# Side-chain swaps in a nanobody directed at a VRR-NUC domain protein

The starting design was a 113-residue nanobody, modelled with all three CDRs and part of its framework against a VRR-NUC domain-containing protein from Caudoviricetes. All structures and effects on binding came from computational prediction, and none was measured.

Target: MLEASIEKYLIGVVKKYQGISLKLVPFGLKGIPDRLIVLPGPRIIFCELKRPEGGRYSPHQIEWRRRLTALGCEWAGVKTKAEVDALIGGTPNEQ

Starting design: QVQLVESGGGLVQPGRSLRLSCAASGYDIAFDTLAWYRQAPGKQRELVASILTTGRTSYADSVKGRFTISRDNGKNTVYLQMNSLKPEDTAVYYCNVGFGDYWGQGTQVTVSS

This is the structural model for those sequences.
Amino acid sequence: MLEASIEKYLIGVVKKYQGISLKLVPFGLKGIPDRLIVLPGPRIIFCELKRPEGGRYSPHQIEWRRRLTALGCEWAGVKTKAEVDALIGGTPNEQ
Amino acid sequence: QVQLVESGGGLVQPGRSLRLSCAASGYDIAFDTLAWYRQAPGKQRELVASILTTGRTSYADSVKGRFTISRDNGKNTVYLQMNSLKPEDTAVYYCNVGFGDYWGQGTQVTVSS
Repeated sequence: MLEASIEKYLIGVVKKYQGISLKLVPFGLKGIPDRLIVLPGPRIIFCELKRPEGGRYSPHQIEWRRRLTALGCEWAGVKTKAEVDALIGGTPNEQ
Repeated sequence: QVQLVESGGGLVQPGRSLRLSCAASGYDIAFDTLAWYRQAPGKQRELVASILTTGRTSYADSVKGRFTISRDNGKNTVYLQMNSLKPEDTAVYYCNVGFGDYWGQGTQVTVSS
């Protein structure tokens, strides 16, 4: 499955769950996730769209994951429709 | 170095249960999504269950109601409770951190009469 196809799928699923998906275009900052997703709740998710072949996260990406998670945001990298569904459409357990 | 070690697989009769464990080292699982994938012979690896840092869970339709994923951040371990096992569940099961590309050796689950 092509990376662009996964991005289109993600945008569609986010919309289905009444959310917003914004593309992040950073100046001078390395490792910023590709997209910011906001869902009702609220849920704030920083999402990296990975290539089908995968790959290791860079040190900058790891640091951003740590910082954002520590602030209470979610962070995920996804490369398949199943992973997108798991990320966006999962069932809450906090109740 | 990140290491993931799956255990708890085996040969069981249909209808029985197994509990899989995955111990992580070199990585703190508290900050990441945890997942179980499986791969049957001749098939692609598929996502079976996931649990987010918030505790939100997701399951493949084929295992909903039968499988339960859980995490113990204190033990740096993720679990998969598999109830009412079917021959179709036969596969090598892999744990995963962050929907990432790090894979352990997996644990074989065989469901056969």

Residues are numbered sequentially along each chain, without an antibody scheme. CDR1 lay against a target helix, with Y27 and D32 bonded to target R65 and F31 resting on T69. Framework residues Y37 and L47 met a second helix at A82 and E83. CDR2 covered target R43, E74, A86, L87 and the loop from G90 to P92. In CDR3, F99 lay against target V78 and E83, and D101 formed a salt bridge with K79.

Each candidate was built on, and compared with, the best design so far, called the template.

## T33P

As long as T33P was included, the binder was predicted to fall far below the starting design. The CDR1 threonine had made no steady target contact, and the proline variant could not be placed reliably, so the contacts offered no explanation. The swap was set aside.

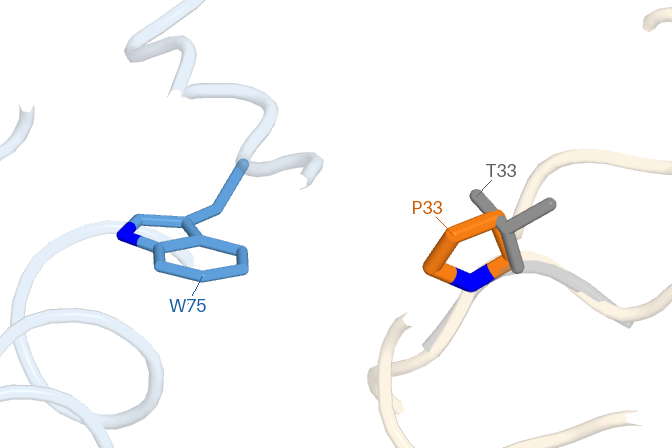
T33P near target W75, with the variant laid onto the earlier pose (old side chain gray, new one orange, target residues blue). Only one of the repeated predictions is pictured each time, with dashes for its possible hydrogen bonds; the discussion ignores those that don't recur across predictions.

## L52F/R56Y/T57V

Under L52F/R56Y/T57V, predicted binding was better, and this candidate became the template. F52 touched target A86 as well as L87, which the leucine had already reached. Y56 gave up the arginine's hydrogen bond to target G90 but still lay against R43, T91 and P92, now without placing one positive charge beside another. V57 kept the backbone pairing with target T91 and added contact with N93. The three CDR2 swaps came together, so none could yet be credited.

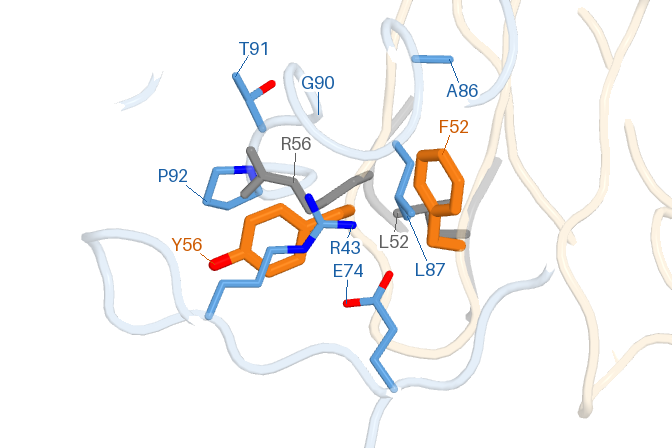
R56Y and L52F with target R43, A86, L87 and G90 to P92.

## G55R

Once G55R was made, the binder was expected to grip about as tightly as the template, which was retained. This CDR2 position bonded to target N93 backbone to backbone, and arginine did so just as glycine had, adding no contact of its own. Binder D32 lost its salt bridge to target R65 at no evident cost.

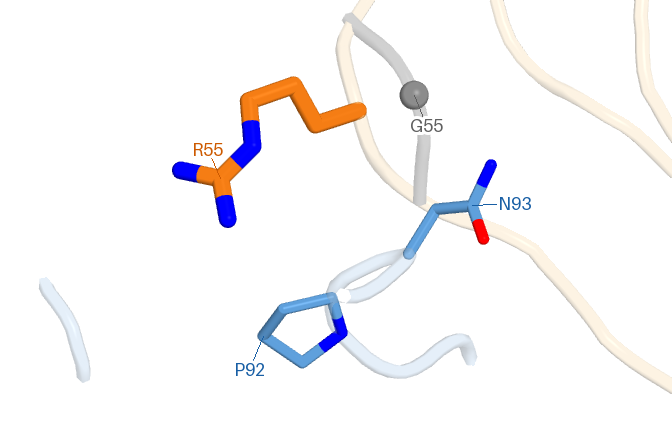
G55R with target P92 and N93.

## T54S

For T54S, the computed verdict was a gain, and the swap was carried forward. Serine preserved the threonine's hydrogen bond and packing with target E74. Elsewhere, binder Y56 reached target G90 and F99 reached W75, while Y27 and D32 lost their bonds to R65 and G55 its bond to N93. Removing a methyl group may have let CDR2 settle differently while keeping its hydroxyl.

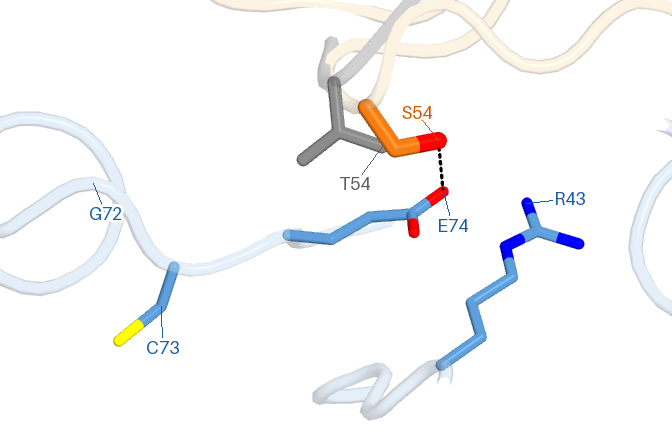
T54S with target R43 and E74.

## T33P/V57T

After T33P/V57T, the binder was predicted to bind more loosely, and neither swap was kept. P33 rested on target A76, which threonine had only grazed. T57 retained the valine's contacts and added a hydrogen bond to target N93, and the D32 salt bridge returned. These added contacts did not explain the decline, nor could it be assigned to either swap.

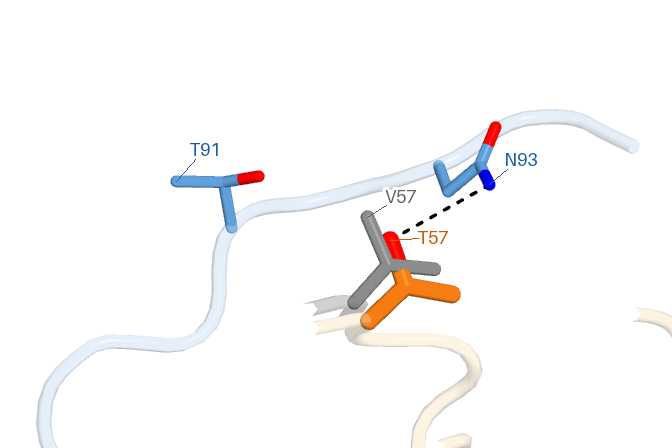
V57T with target T91 and N93.

## Y56R

With Y56R introduced, predicted affinity fell, so the tyrosine stayed. Arginine covered the same target residues and even hydrogen-bonded to the backbone of G90, but it again put a positive charge next to target R43. Repulsion was a plausible cause, although binder F99 also lost contact with target I62. This single reversal suggested that tyrosine had contributed to the earlier CDR2 gain.

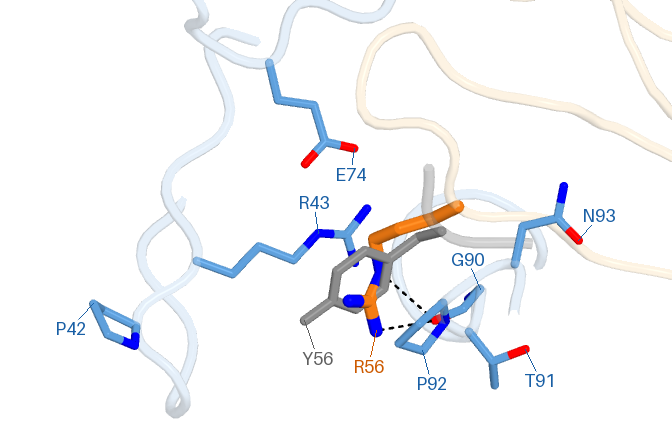
Y56R with target R43 and G90 to P92.

## S58H/G98L

Carrying S58H/G98L, the binder was predicted to underperform the template by a wide margin, and the pair was dropped. S58 in CDR2 had sat against target A86 and bonded to its backbone, while G98 in CDR3 had just brushed target Y57. Either larger side chain might have crowded the interface, but no dependable pose emerged to show it.

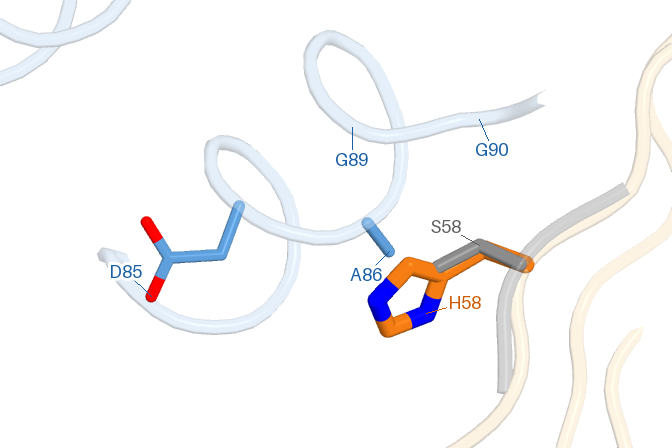
S58H with target D85, A86, G89 and G90.

## F52L/G55R/F99Y

Under F52L/G55R/F99Y, modelled binding was far worse, with no credible pose, and the template stood. G55R had been neutral on an earlier template, which pointed tentatively to the other swaps. Leucine offered less surface to target A86 and L87. Tyrosine added a hydroxyl where F99 had nestled among target Y57, I62, R65 and W75, and burying it without a partner could have been costly.

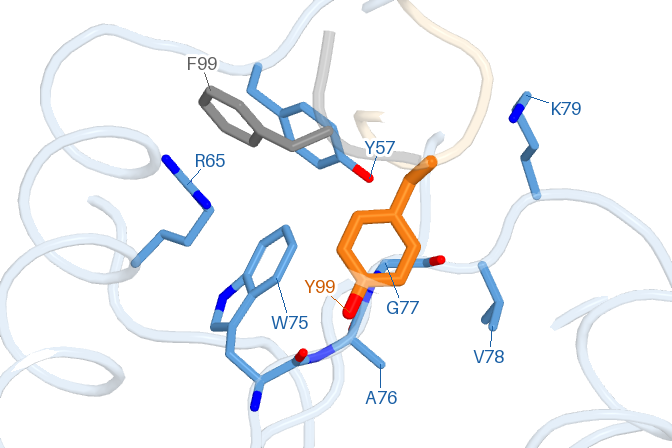
F99Y, laid onto the earlier pose, with target Y57, R65 and W75 to K79.

## G100Q

With G100Q made, the predicted grip was about the same as the template's, and the swap was not adopted. The CDR3 glycine had skimmed target Y57, and glutamine only skimmed target R56, Y57 and I62. The position appeared to have room for a side chain but little to offer it.

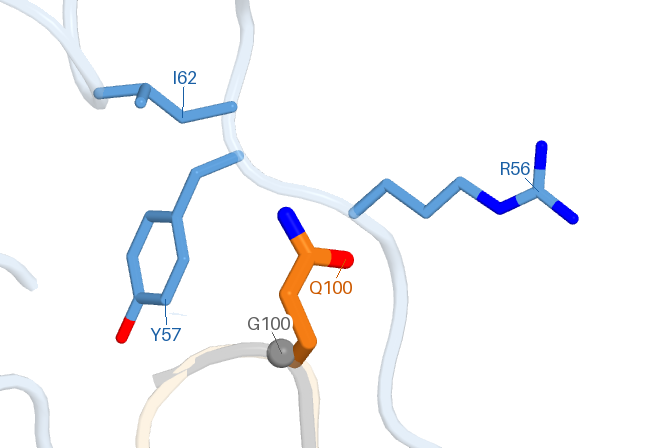
G100Q with target R56, Y57 and I62.

## Y56K/V57N

The prediction for Y56K/V57N was a large loss, and both swaps were discarded. No reliable pose was found. Lysine would have removed the ring lying on target G90 to P92 and restored a positive charge near R43, while asparagine replaced the valine that lay against N93. The result fitted the earlier arginine reversal, though the two swaps were not separated.

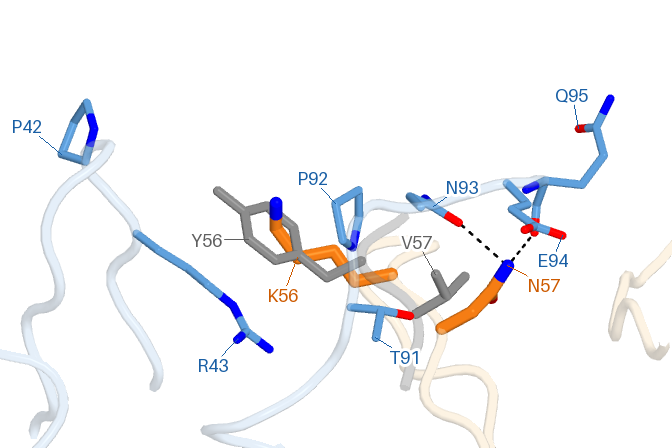
Y56K and V57N with target R43 and T91 to N93.

## G98N/G100Q

After G98N/G100Q, the binder was expected to bind more tightly, and both swaps entered the template. N98 hydrogen-bonded to the backbone of target G77, a strand residue, where glycine had offered only a glancing contact with Y57. Q100 scarcely met target I62. Because G100Q alone had been neutral, the asparagine was the likely source of the gain, perhaps by fastening CDR3 to the strand.

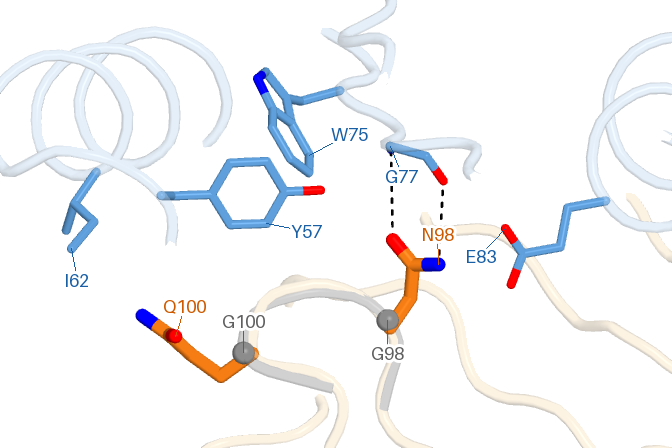
G98N and G100Q with target Y57, I62, W75 and G77.

## F31Y/Y56D

With F31Y/Y56D introduced, computed affinity fell steeply, and the template was unchanged. Tyrosine added a hydroxyl to the CDR1 ring that had rested on target T69. Aspartate might have complemented target R43, but it sacrificed the broad contact of Y56 with the neighbouring loop. Without a trustworthy pose, neither swap could be singled out.

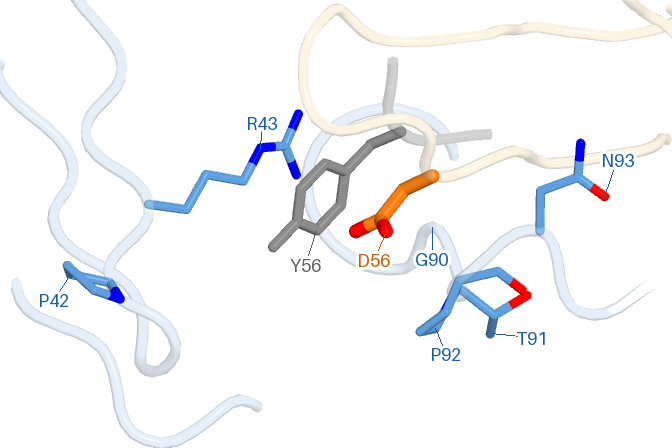
Y56D with target R43 and G90 to N93.

## S50Y/G55T/V57N

As long as S50Y/G55T/V57N was present, the binder was predicted to trail the template badly, and the set was rejected. S50 had lightly touched target A86, perhaps leaving too little room for tyrosine. G55 and V57 had paired with the backbone of target N93 and T91, an arrangement their replacements might have disturbed. The candidate could not be placed with confidence, and V57N had now featured in two large losses, though never alone.

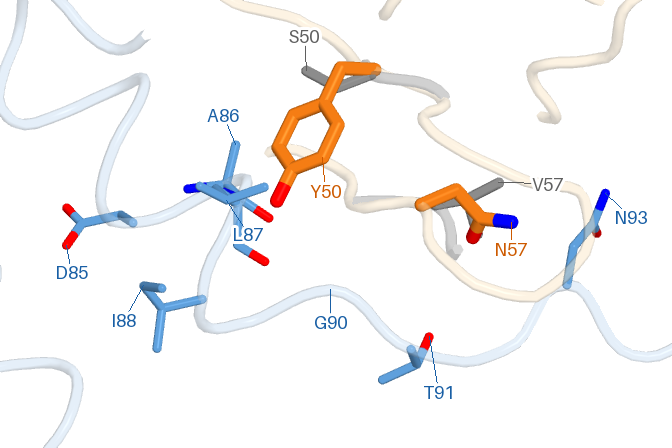
S50Y and V57N, laid onto the earlier pose, with target A86, L87, T91 and N93.

## F31A

Under F31A, predicted binding improved, and the alanine was carried forward. It lost the ring's contact with target T69 but kept the backbone hydrogen bond to R65, and binder D32 regained its salt bridge with R65. The ring was evidently dispensable, and removing it may have eased CDR1 against the helix. The salt bridge alone was a weak explanation, having also returned in poorer candidates.

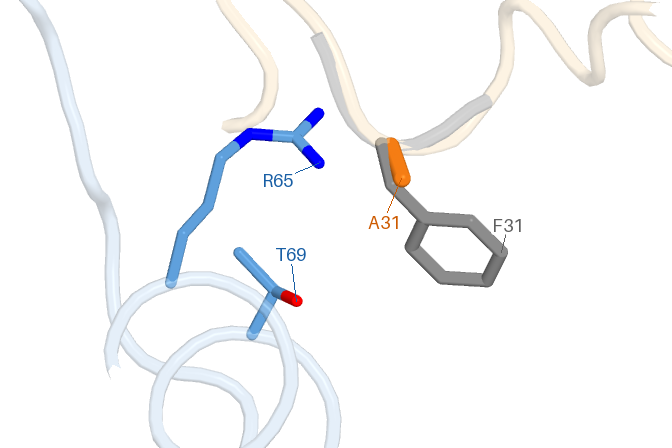
F31A with target R65 and T69.

## N98F

Once N98F was made, the binder was expected to grip far more loosely, so asparagine was retained. N98 had bonded to the backbone of target G77 and, through its own backbone, to target K50. F98 lost both bonds, lying instead against target V78 and E83 with a backbone bond to K79. F99 had made those same contacts in the starting design, which suggested that CDR3 had shifted. Binder L47 and G55 also lost their contacts with target A82 and N93, respectively.

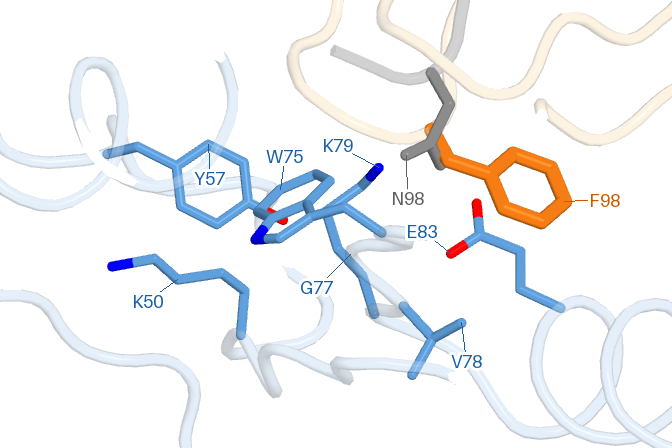
N98F with target K50, G77, V78, K79 and E83.

## N98M

For N98M, the computed verdict was a large loss, and the template stood. Methionine likewise forfeited the bonds to target G77 and K50, making contact only with E83. Since a flexible hydrophobic chain fared as poorly as a ring, the site appeared to favor a compact hydrogen-bonding group.

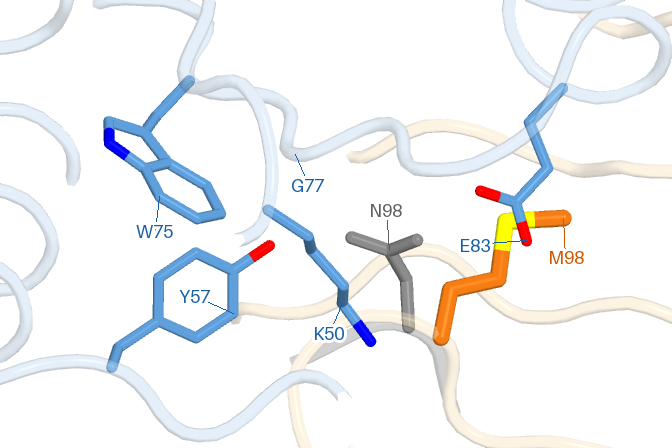
N98M with target K50, G77 and E83.

## Y56L/N98M

After Y56L/N98M, predicted binding was much looser, no convincing pose emerged, and the pair was abandoned. Leucine removed the flat ring that had spanned target R43 and G90 to P92. However, N98M had already caused a large loss alone, so the candidate revealed little about position 56.

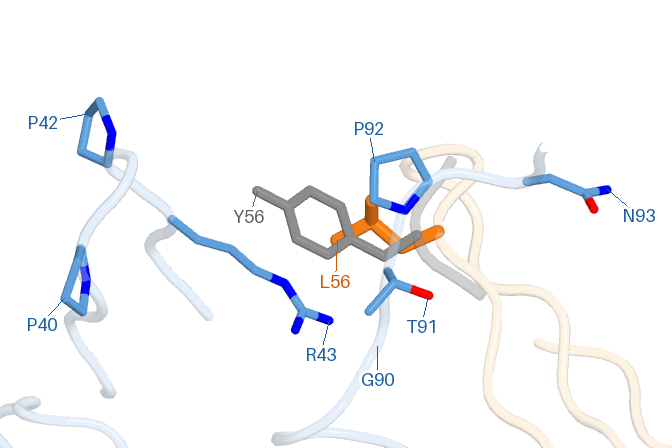
Y56L with target R43 and G90 to P92.

## T33P

With T33P introduced into the current template, predicted affinity rose, and the swap was kept. Proline rested on target A76, where threonine had made no steady contact. Its neighbour A31 traded the backbone bond to target R65 for contact with T69. The same swap had caused a large loss in the starting design and had been part of a poorer pair, both times with F31 and G98 present. The intervening swaps may have given proline's rigid backbone a suitable setting, though which of them mattered was not established.

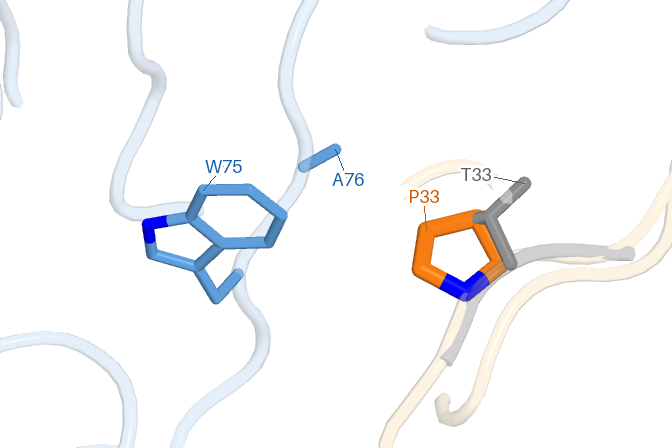
T33P with target W75 and A76.

## The final design and what the target favors

That candidate was the best overall. It carried F31A/T33P/L52F/T54S/R56Y/T57V/G98N/G100Q and was predicted to bind far better than the starting design, with a confidently modelled interface.

Final design: QVQLVESGGGLVQPGRSLRLSCAASGYDIAADPLAWYRQAPGKQRELVASIFTSGYVSYADSVKGRFTISRDNGKNTVYLQMNSLKPEDTAVYYCNVNFQDYWGQGTQVTVSS

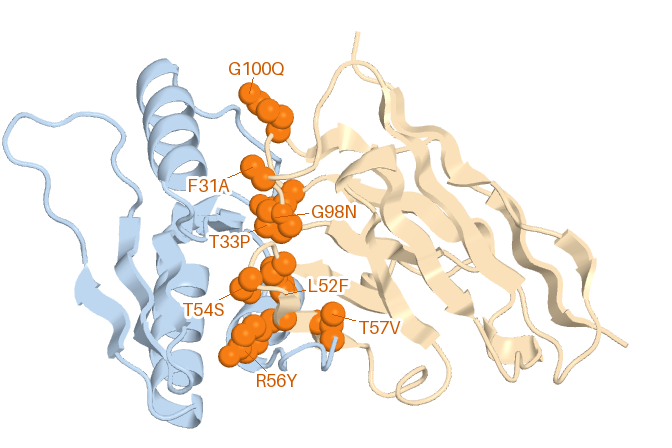
The final complex, with the target pale blue, the binder pale orange and side chains that differ from the start as orange spheres.

In CDR2, the predictions favored an uncharged aromatic ring at position 56, across target R43 and G90 to P92, and a small hydroxyl at 54, bonded to R43 and E74. The backbone at binder positions 55 and 57 paired with target N93 and T91, while F52 covered A86 and L87. Neither F52 nor V57 was tested alone.

In CDR3, they favored asparagine at 98, bonded to the backbone of target G77, beside F99 in its pocket of target Y57, I62, R65 and W75. Position 100 tolerated glycine or glutamine. In CDR1, they favored alanine over phenylalanine at 31, and proline at 33 against target A76 only once the other swaps were present. Binder Y27 and D32 with target R65, Y37 with E83, and D101 with K79 supplied further polar contacts.

The predictions argued most clearly against a positive charge beside target R43 and large hydrophobic side chains at binder position 98. Bulk at binder positions 50 or 58, asparagine at 57 and tyrosine at 99 also accompanied large predicted losses, but only in combinations, so the case against each remained tentative.